User: The target is acyl carrier protein from Betaproteobacteria: MDILTVIRDFLHDRLEIDPATIQPETTLAELQIDSLMLVELIFECEDKFHVTFERDTPAPKNIGELVVIVEEFIAESKKTEQT
The starting antibody Fv, with heavy (HC) and light (LC) chains each numbered sequentially, is: VH: EVQLVESGGGLVQPDGSLRLSCAVSGYSISGGGRWNWIRQAPGKGLEWVASVLDEDNIKYNPSVKGRITISRDDSKNTFYLQMNSLRAEDTAVYYCAREMEDVKAGAFDVWGQGTLVTVSS VL: DIQLTQSPSSLSASVGDRVTITCRASQSLALYDVLLLNWYQQKPGKAPKLLIYAASYLASGVPSRFSGSGSGTDFTLTISSLQPEDFATYYCQQGYEPPYTFGQGTKVEIK

Predicted complex (target, then binder):
């Protein structure tokens, strides 16, 4: 499952943001994503990728940083599952 | 409207087993959501017991770990709490609840009416 | 585990009074500035009812006399003008991380 696509779909479906405007360099501020929307997006990623974020994870500033964070938690989940 | 209905409560002897069911209507559990059991001993406060998103994302309160299993059956639109090695302190009303989905704040926005489990001494 | 301590444990107040209930968490409940503390009302023999989510957001159908506020560890539920139907026990609950925990409850009695 492609992480950027999940993020684009969420922002389009929930917040009516045009997926074409969402690139790794796009900041959350540019998309007018407030803290509540960020928490919801993170929890959506938890649901879609079956992971649990560490709650002290620094807030991403742009979409690319969010993708990296999700990739890290997916990798941790697969390591635990395979052990 | 989403409704949750618990069943399977009753009187059980110590060290016994019991399975609680939560039937969901007005929402397909296969579509997502995080499903929970919360209990309340007579005259006491609320205690979260377990949650299930899917088979890879299940969480238990440490107080019940090893004795209690949460599961779901999408074909029956139902989730369950299997309780083993029951003790007197497990006597409580057991509620099933849905975690709020439209704002993911870890809140429980839909509750069943509860089913009483009594562990005799 | 995150402990939630409510104050007071019980109170008695008159119709029309402003009532304040506090909840203190053993650690910050902020995730990206969102305060993951929720409030419930429970009447005898009934399931709890969600009142406030994320510290300050009013749940659907809840009267506007209920409000919530807080910071990372200190939270307040306010009833601006207590009504006879507000006789209940109130619980705070953290949605920050498992195990999700509840405060011990505050019983509100109306005189």

Model: Every structure and outcome here comes from computational prediction, not measurement.

User: What do HC K104->I and LC Y96->W do?

Model: Predicted binding is weaker. Isoleucine still rests on target F43 and adds a backbone hydrogen bond to E40, but cannot form lysine's salt bridges with E44 and D47. LC W96 stays against target R55 without the former backbone hydrogen bond. Either loss could matter.

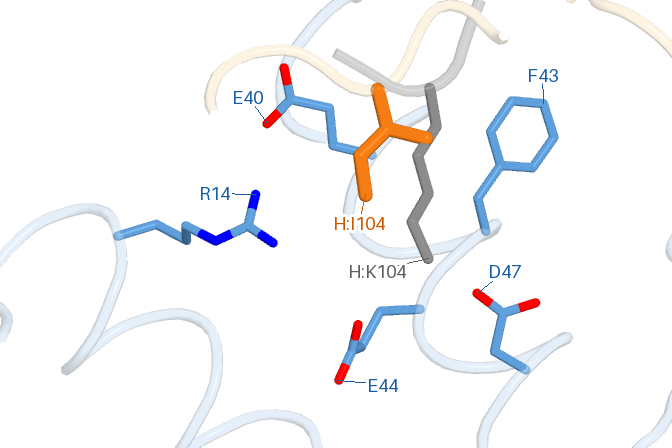
HC K104->I near target F43, E44 and D47, with the old side chain gray, the new orange and the target blue. These views use one predicted model apiece and draw its polar contacts as dashes; the discussion ignores those that don't recur across predictions.

User: How about HC L53->I with LC Y57->N, Y96->H and E97->R?

Model: The set is computed to be unfavorable. HC I53 still meets target D47, and LC R97 reaches target E54. However, LC N57 leaves target L36 and LC H96 leaves R55, so lost aromatic packing may be the cost.

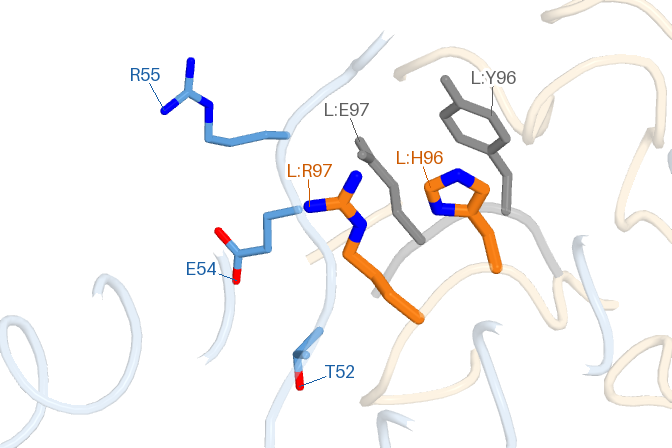
LC E97->R and Y96->H beside target T52, E54 and R55.

User: And HC V103->I with LC V34->G?

Model: This design is predicted to bind more weakly. HC I103 extends from target L36 to E40, but LC G34 has no side chain to replace valine's cover over target S35, L36 and V39.

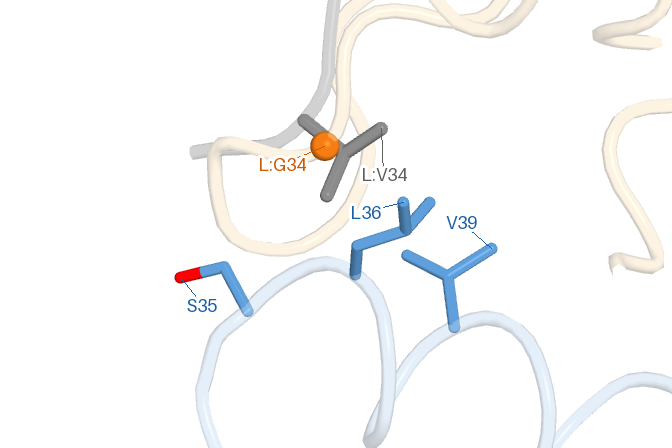
LC V34->G beside target S35, L36 and V39.

User: What about LC Y32->I and L36->S?

Model: Predicted binding is far weaker, with no reliable placement of the antibody. In the template, LC Y32 lies across target L38, V39, I42 and A59 and hydrogen-bonds to the T57 backbone, while LC L36 covers F43. Shrinking both probably strips the hydrophobic center.

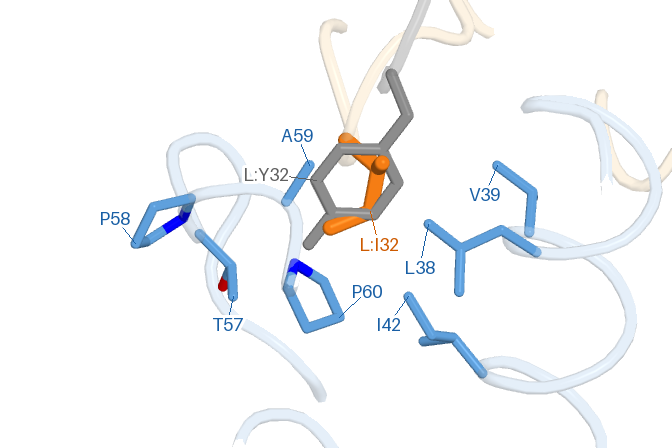
LC Y32->I among target L38, V39, I42, T57 and A59.

User: Next, HC L53->F and D56->E with LC L36->G?

Model: These are computed to be strongly unfavorable, and the binding geometry becomes uncertain. Glycine removes a leucine from target F43, and phenylalanine may crowd target D47, though neither explanation is tested alone.

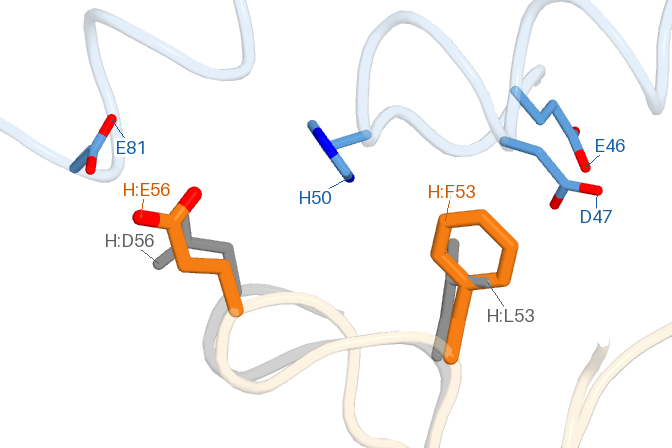
HC L53->F and D56->E overlaid on the template's pose, near target E46, D47 and H50.

User: What happens with HC K59->H, HC V103->G and LC D33->W?

Model: The design is predicted to bind much more weakly, without a dependable pose. HC V103 can no longer cover target L36, and a bulky tryptophan replaces an aspartate that only grazes target S35. The cause remains unclear.

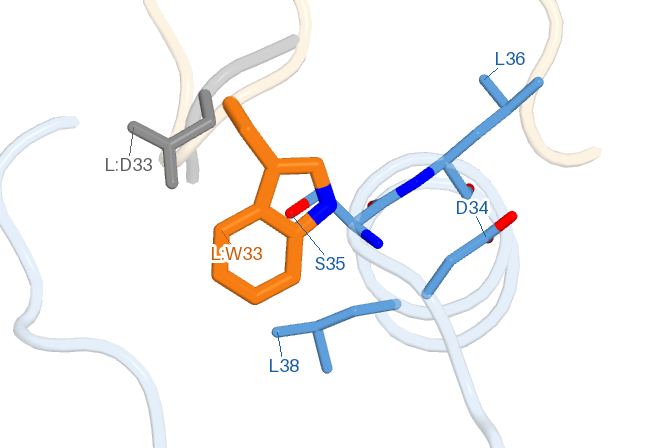
LC D33->W overlaid on the template's pose, near target D34, S35 and L36.

User: And LC L31->E with Y96->S?

Model: Predicted binding is far weaker, and the complex cannot be modelled with confidence. The template's LC L31 sits against target V39, F43 and R55, a largely oily spot that probably suits a carboxylate poorly. Serine also removes the ring beside R55.

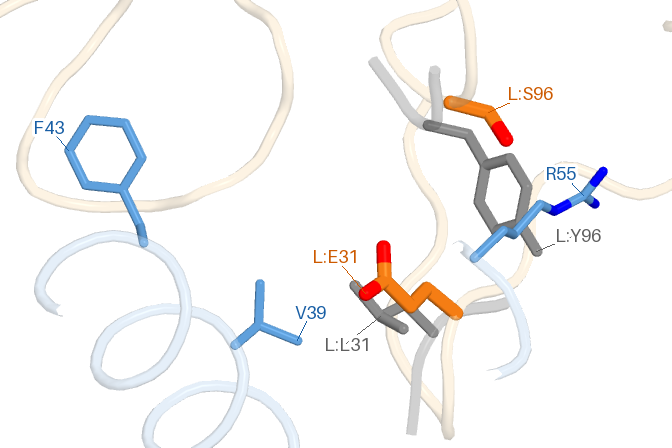
LC L31->E and Y96->S near target V39, F43 and R55.

User: What do HC A105->L and LC L31->M give?

Model: The pair is computed to be favorable and becomes the template. HC L105, in CDR-H3, reaches target L36, V39 and E40, where alanine has no stable contact, although HC V103 leaves L36. Flexible LC M31 keeps leucine's partners and adds target I42. Both plausibly improve hydrophobic coverage.

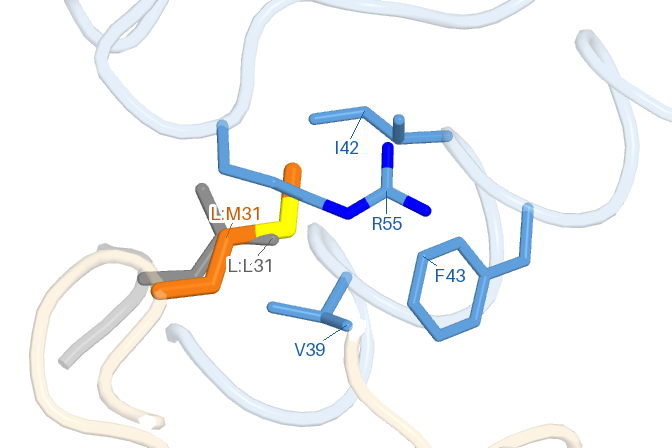
LC L31->M against target V39, I42, F43 and R55.

User: How do HC E101->P, LC L36->T and LC Y96->S fare?

Model: Predicted binding is weaker. Proline preserves the backbone hydrogen bond to target R14. LC T36 keeps target F43 but loses V39, LC M31 slips off F43, and LC S96 hydrogen-bonds to R55 without tyrosine's packing. Thinner packing is a likely cause.

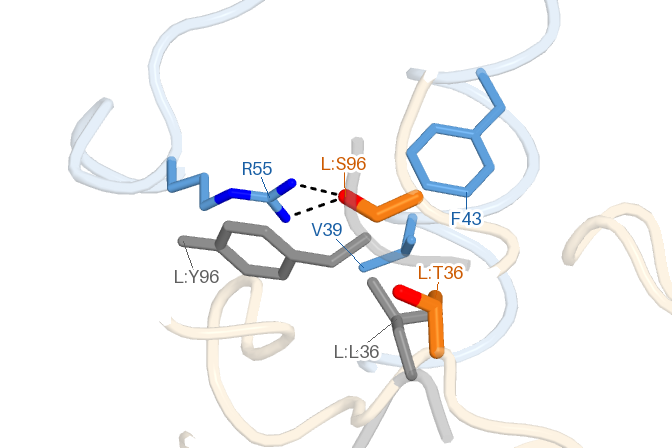
LC Y96->S and L36->T near target V39, F43 and R55.

User: What about HC V103->P and G106->R with LC A59->Q?

Model: This design is predicted to bind more tightly and becomes the template. Where glycine offers no contact, HC R106 lies on target F43, hydrogen-bonds to its backbone and forms salt bridges with E46 and D47. HC P103 settles on target E40, and HC D102 pairs with R14. LC Q59 stays off the target. The gain cannot be assigned to one substitution.

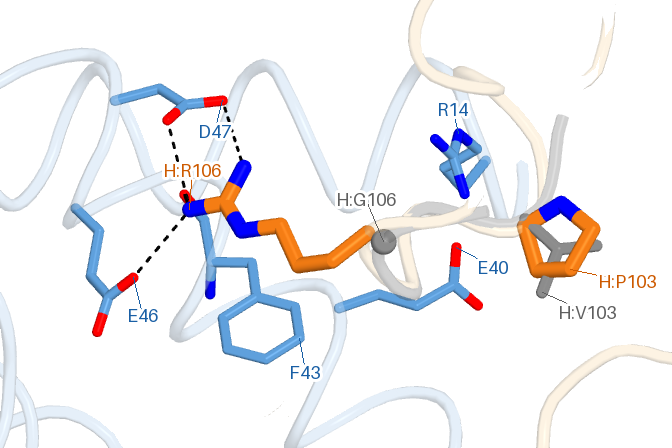
HC G106->R and V103->P beside target E40, F43, E46 and D47.

User: And LC D33->E, Y96->F, E97->D and P98->I?

Model: Predicted binding is essentially unchanged, so the template stays. LC F96 retains tyrosine's contacts with target R55, suggesting the hydroxyl is dispensable. LC E33 loses a hydrogen bond to target S35, while LC Y32 gains one. The other two positions give up only glancing contacts.

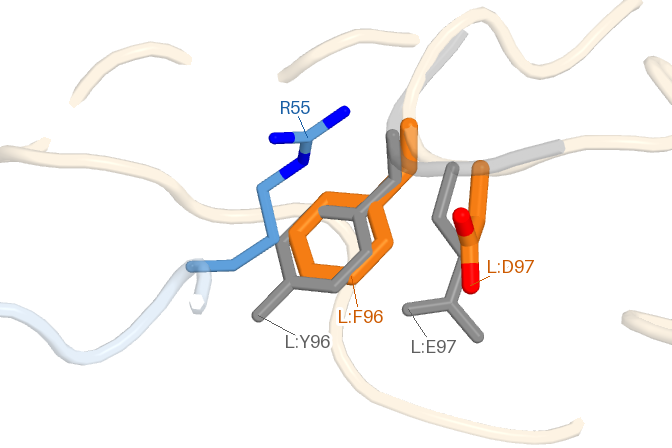
LC Y96->F and E97->D near target R55.

User: What follows from HC D56->S, HC L105->P and LC Y96->R?

Model: Together they are computed to be unfavorable. HC S56 keeps the backbone hydrogen bond to target H50, and LC R96 trades target R55 for a hydrogen bond to the F53 backbone. Proline abandons leucine's packing on target L36, V39 and E40, the most conspicuous loss.

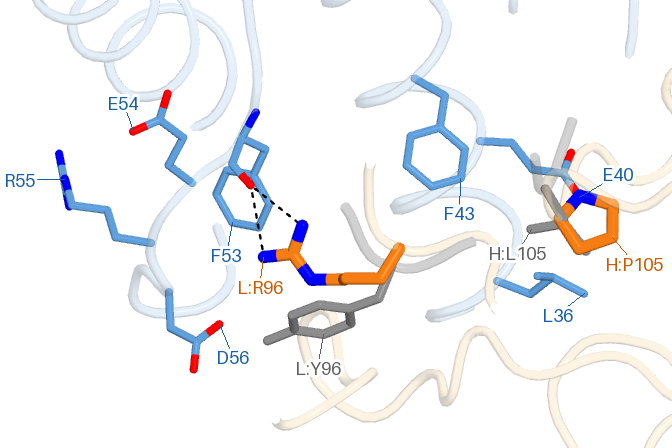
LC Y96->R and HC L105->P near target L36, E40, F53 and R55.

User: How about HC G33->T and R106->G with LC G95->A and Y100->L?

Model: The set is computed to be about neutral, and the template stays. All of HC R106's contacts disappear, while the other substitutions add no direct ones. LC L36 gains target V39 and LC Y57 gains target L36, which may compensate. The arginine thus looks less essential than its salt bridges suggest.

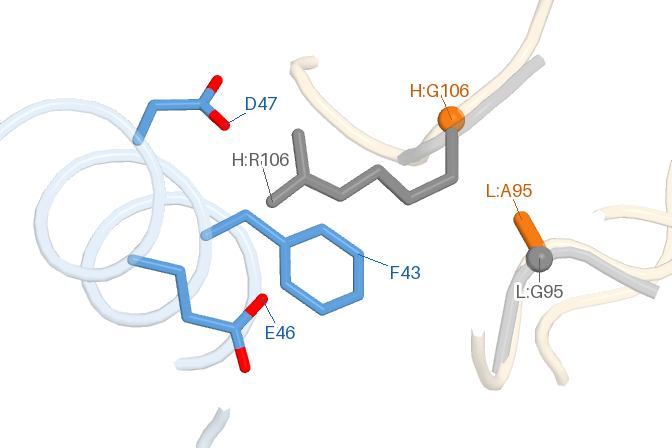
HC R106->G and LC G95->A near target F43, E46 and D47.

User: And HC L53->M, HC L105->Q and LC Y32->S?

Model: The design is predicted to bind more weakly. HC M53 still meets target D47, but polar HC Q105 keeps only target L36. LC S32 makes a backbone hydrogen bond to target S35, probably poor compensation for removing the ring from L38, V39, I42 and A59.

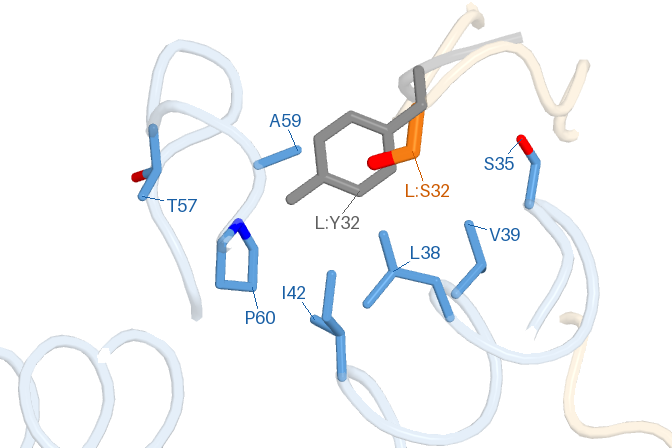
LC Y32->S near target S35, L38, V39, I42 and A59.

User: What do HC K104->S and R106->G do alongside LC M31->F and Y96->F?

Model: Predicted binding is weaker. Both phenylalanines preserve their predecessors' contacts, but the HC loses its CDR-H3 salt bridges to target E44, E46 and D47. Since removing HC R106 is tolerated in another design, suspicion falls on losing the lysine, or both charges at once.

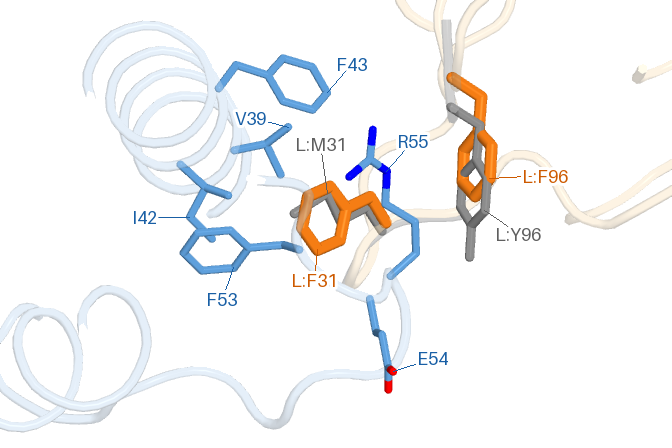
LC M31->F and Y96->F beside target V39, I42, F43 and R55.

User: What about HC E99->S, HC L105->N and LC V34->I?

Model: These are computed to be strongly unfavorable. Serine removes a negative charge near target D47, and LC I34 keeps valine's partners. HC N105, however, exchanges target L36, V39 and E40 for F43, and HC K104 detaches from E40. That suggests disrupted CDR-H3 packing, though the contacts do not fully explain so large a drop.

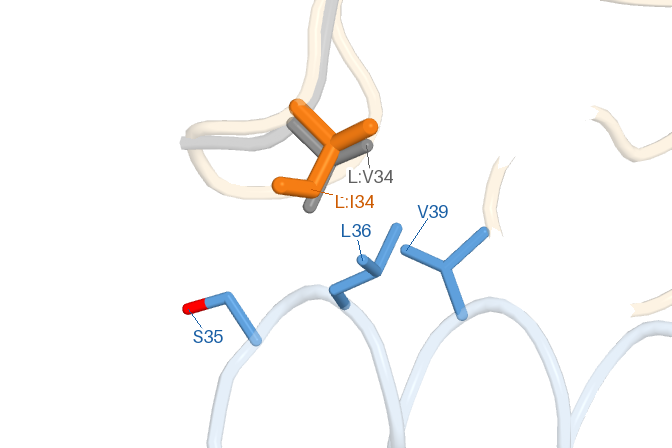
LC V34->I against target S35, L36 and V39.

User: And HC D56->S, E99->D and D102->E with LC Y96->R?

Model: Predicted binding is stronger, making this the template. Shorter HC D99 no longer approaches target D47, and HC E102 sheds a repulsion with E40, along with the salt bridge to R14. LC R96 swaps target R55 for the F53 backbone and a salt bridge with target D56. HC S56 still bonds to target H50, and HC K59 now pairs with E46. HC L105 shifts from target V39 and E40 to F43, keeping L36. Better charge matching may explain the gain. HC S56 and LC R96 also occur in the unfavorable design with HC P105, so their value may depend on context.

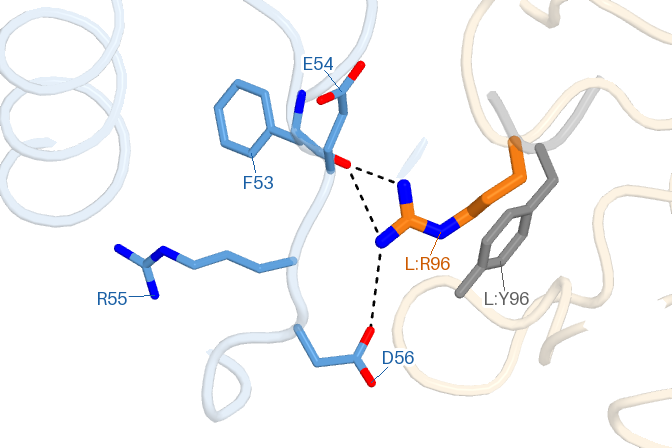
LC Y96->R beside target F53, E54, R55 and D56.

User: Which design is best overall?

Model: The one just described, whose predicted binding is far stronger than the starting antibody's. It carries HC D56->S, E99->D, D102->E, V103->P, A105->L and G106->R, plus LC L31->M, A59->Q and Y96->R.

Its sequences are: VH: EVQLVESGGGLVQPDGSLRLSCAVSGYSISGGGRWNWIRQAPGKGLEWVASVLDESNIKYNPSVKGRITISRDDSKNTFYLQMNSLRAEDTAVYYCARDMEEPKLRAFDVWGQGTLVTVSS VL: DIQLTQSPSSLSASVGDRVTITCRASQSLAMYDVLLLNWYQQKPGKAPKLLIYAASYLQSGVPSRFSGSGSGTDFTLTISSLQPEDFATYYCQQGREPPYTFGQGTKVEIK

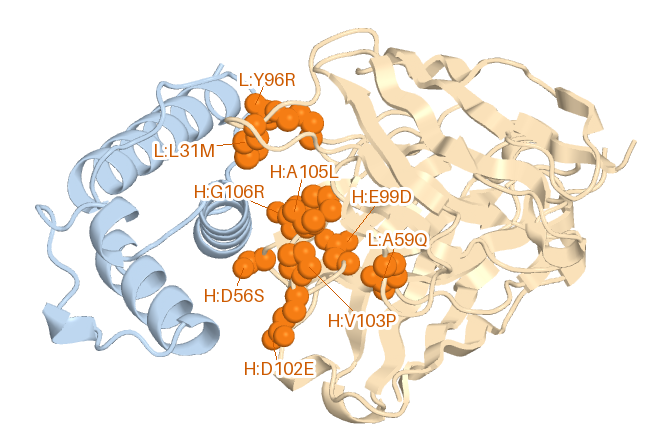
The whole final complex, with the target pale blue, the antibody pale orange and side chains that differ from the start as orange spheres.

User: So what does this target want from a binder?

Model: The predictions favor hydrophobic cover over the helical patch of target L36, L38, V39, I42 and F43. CDR-L1 supplies it through methionine at LC 31, tyrosine at 32, valine at 34 and leucine at 36, joined by leucine at HC 105. Every design replacing LC Y32, V34 or L36, or HC L105, has weaker predicted binding, though always alongside other substitutions.

Along the acidic edge of target E44, E46 and D47, they favor positive side chains, especially HC K104, with HC R106 more dispensable. LC 96 accepts tyrosine or phenylalanine against target R55, or, in the best design, arginine reaching target D56. They argue against small or polar residues over the hydrophobic patch, and suggest keeping carboxylates away from both that patch and the target's acids.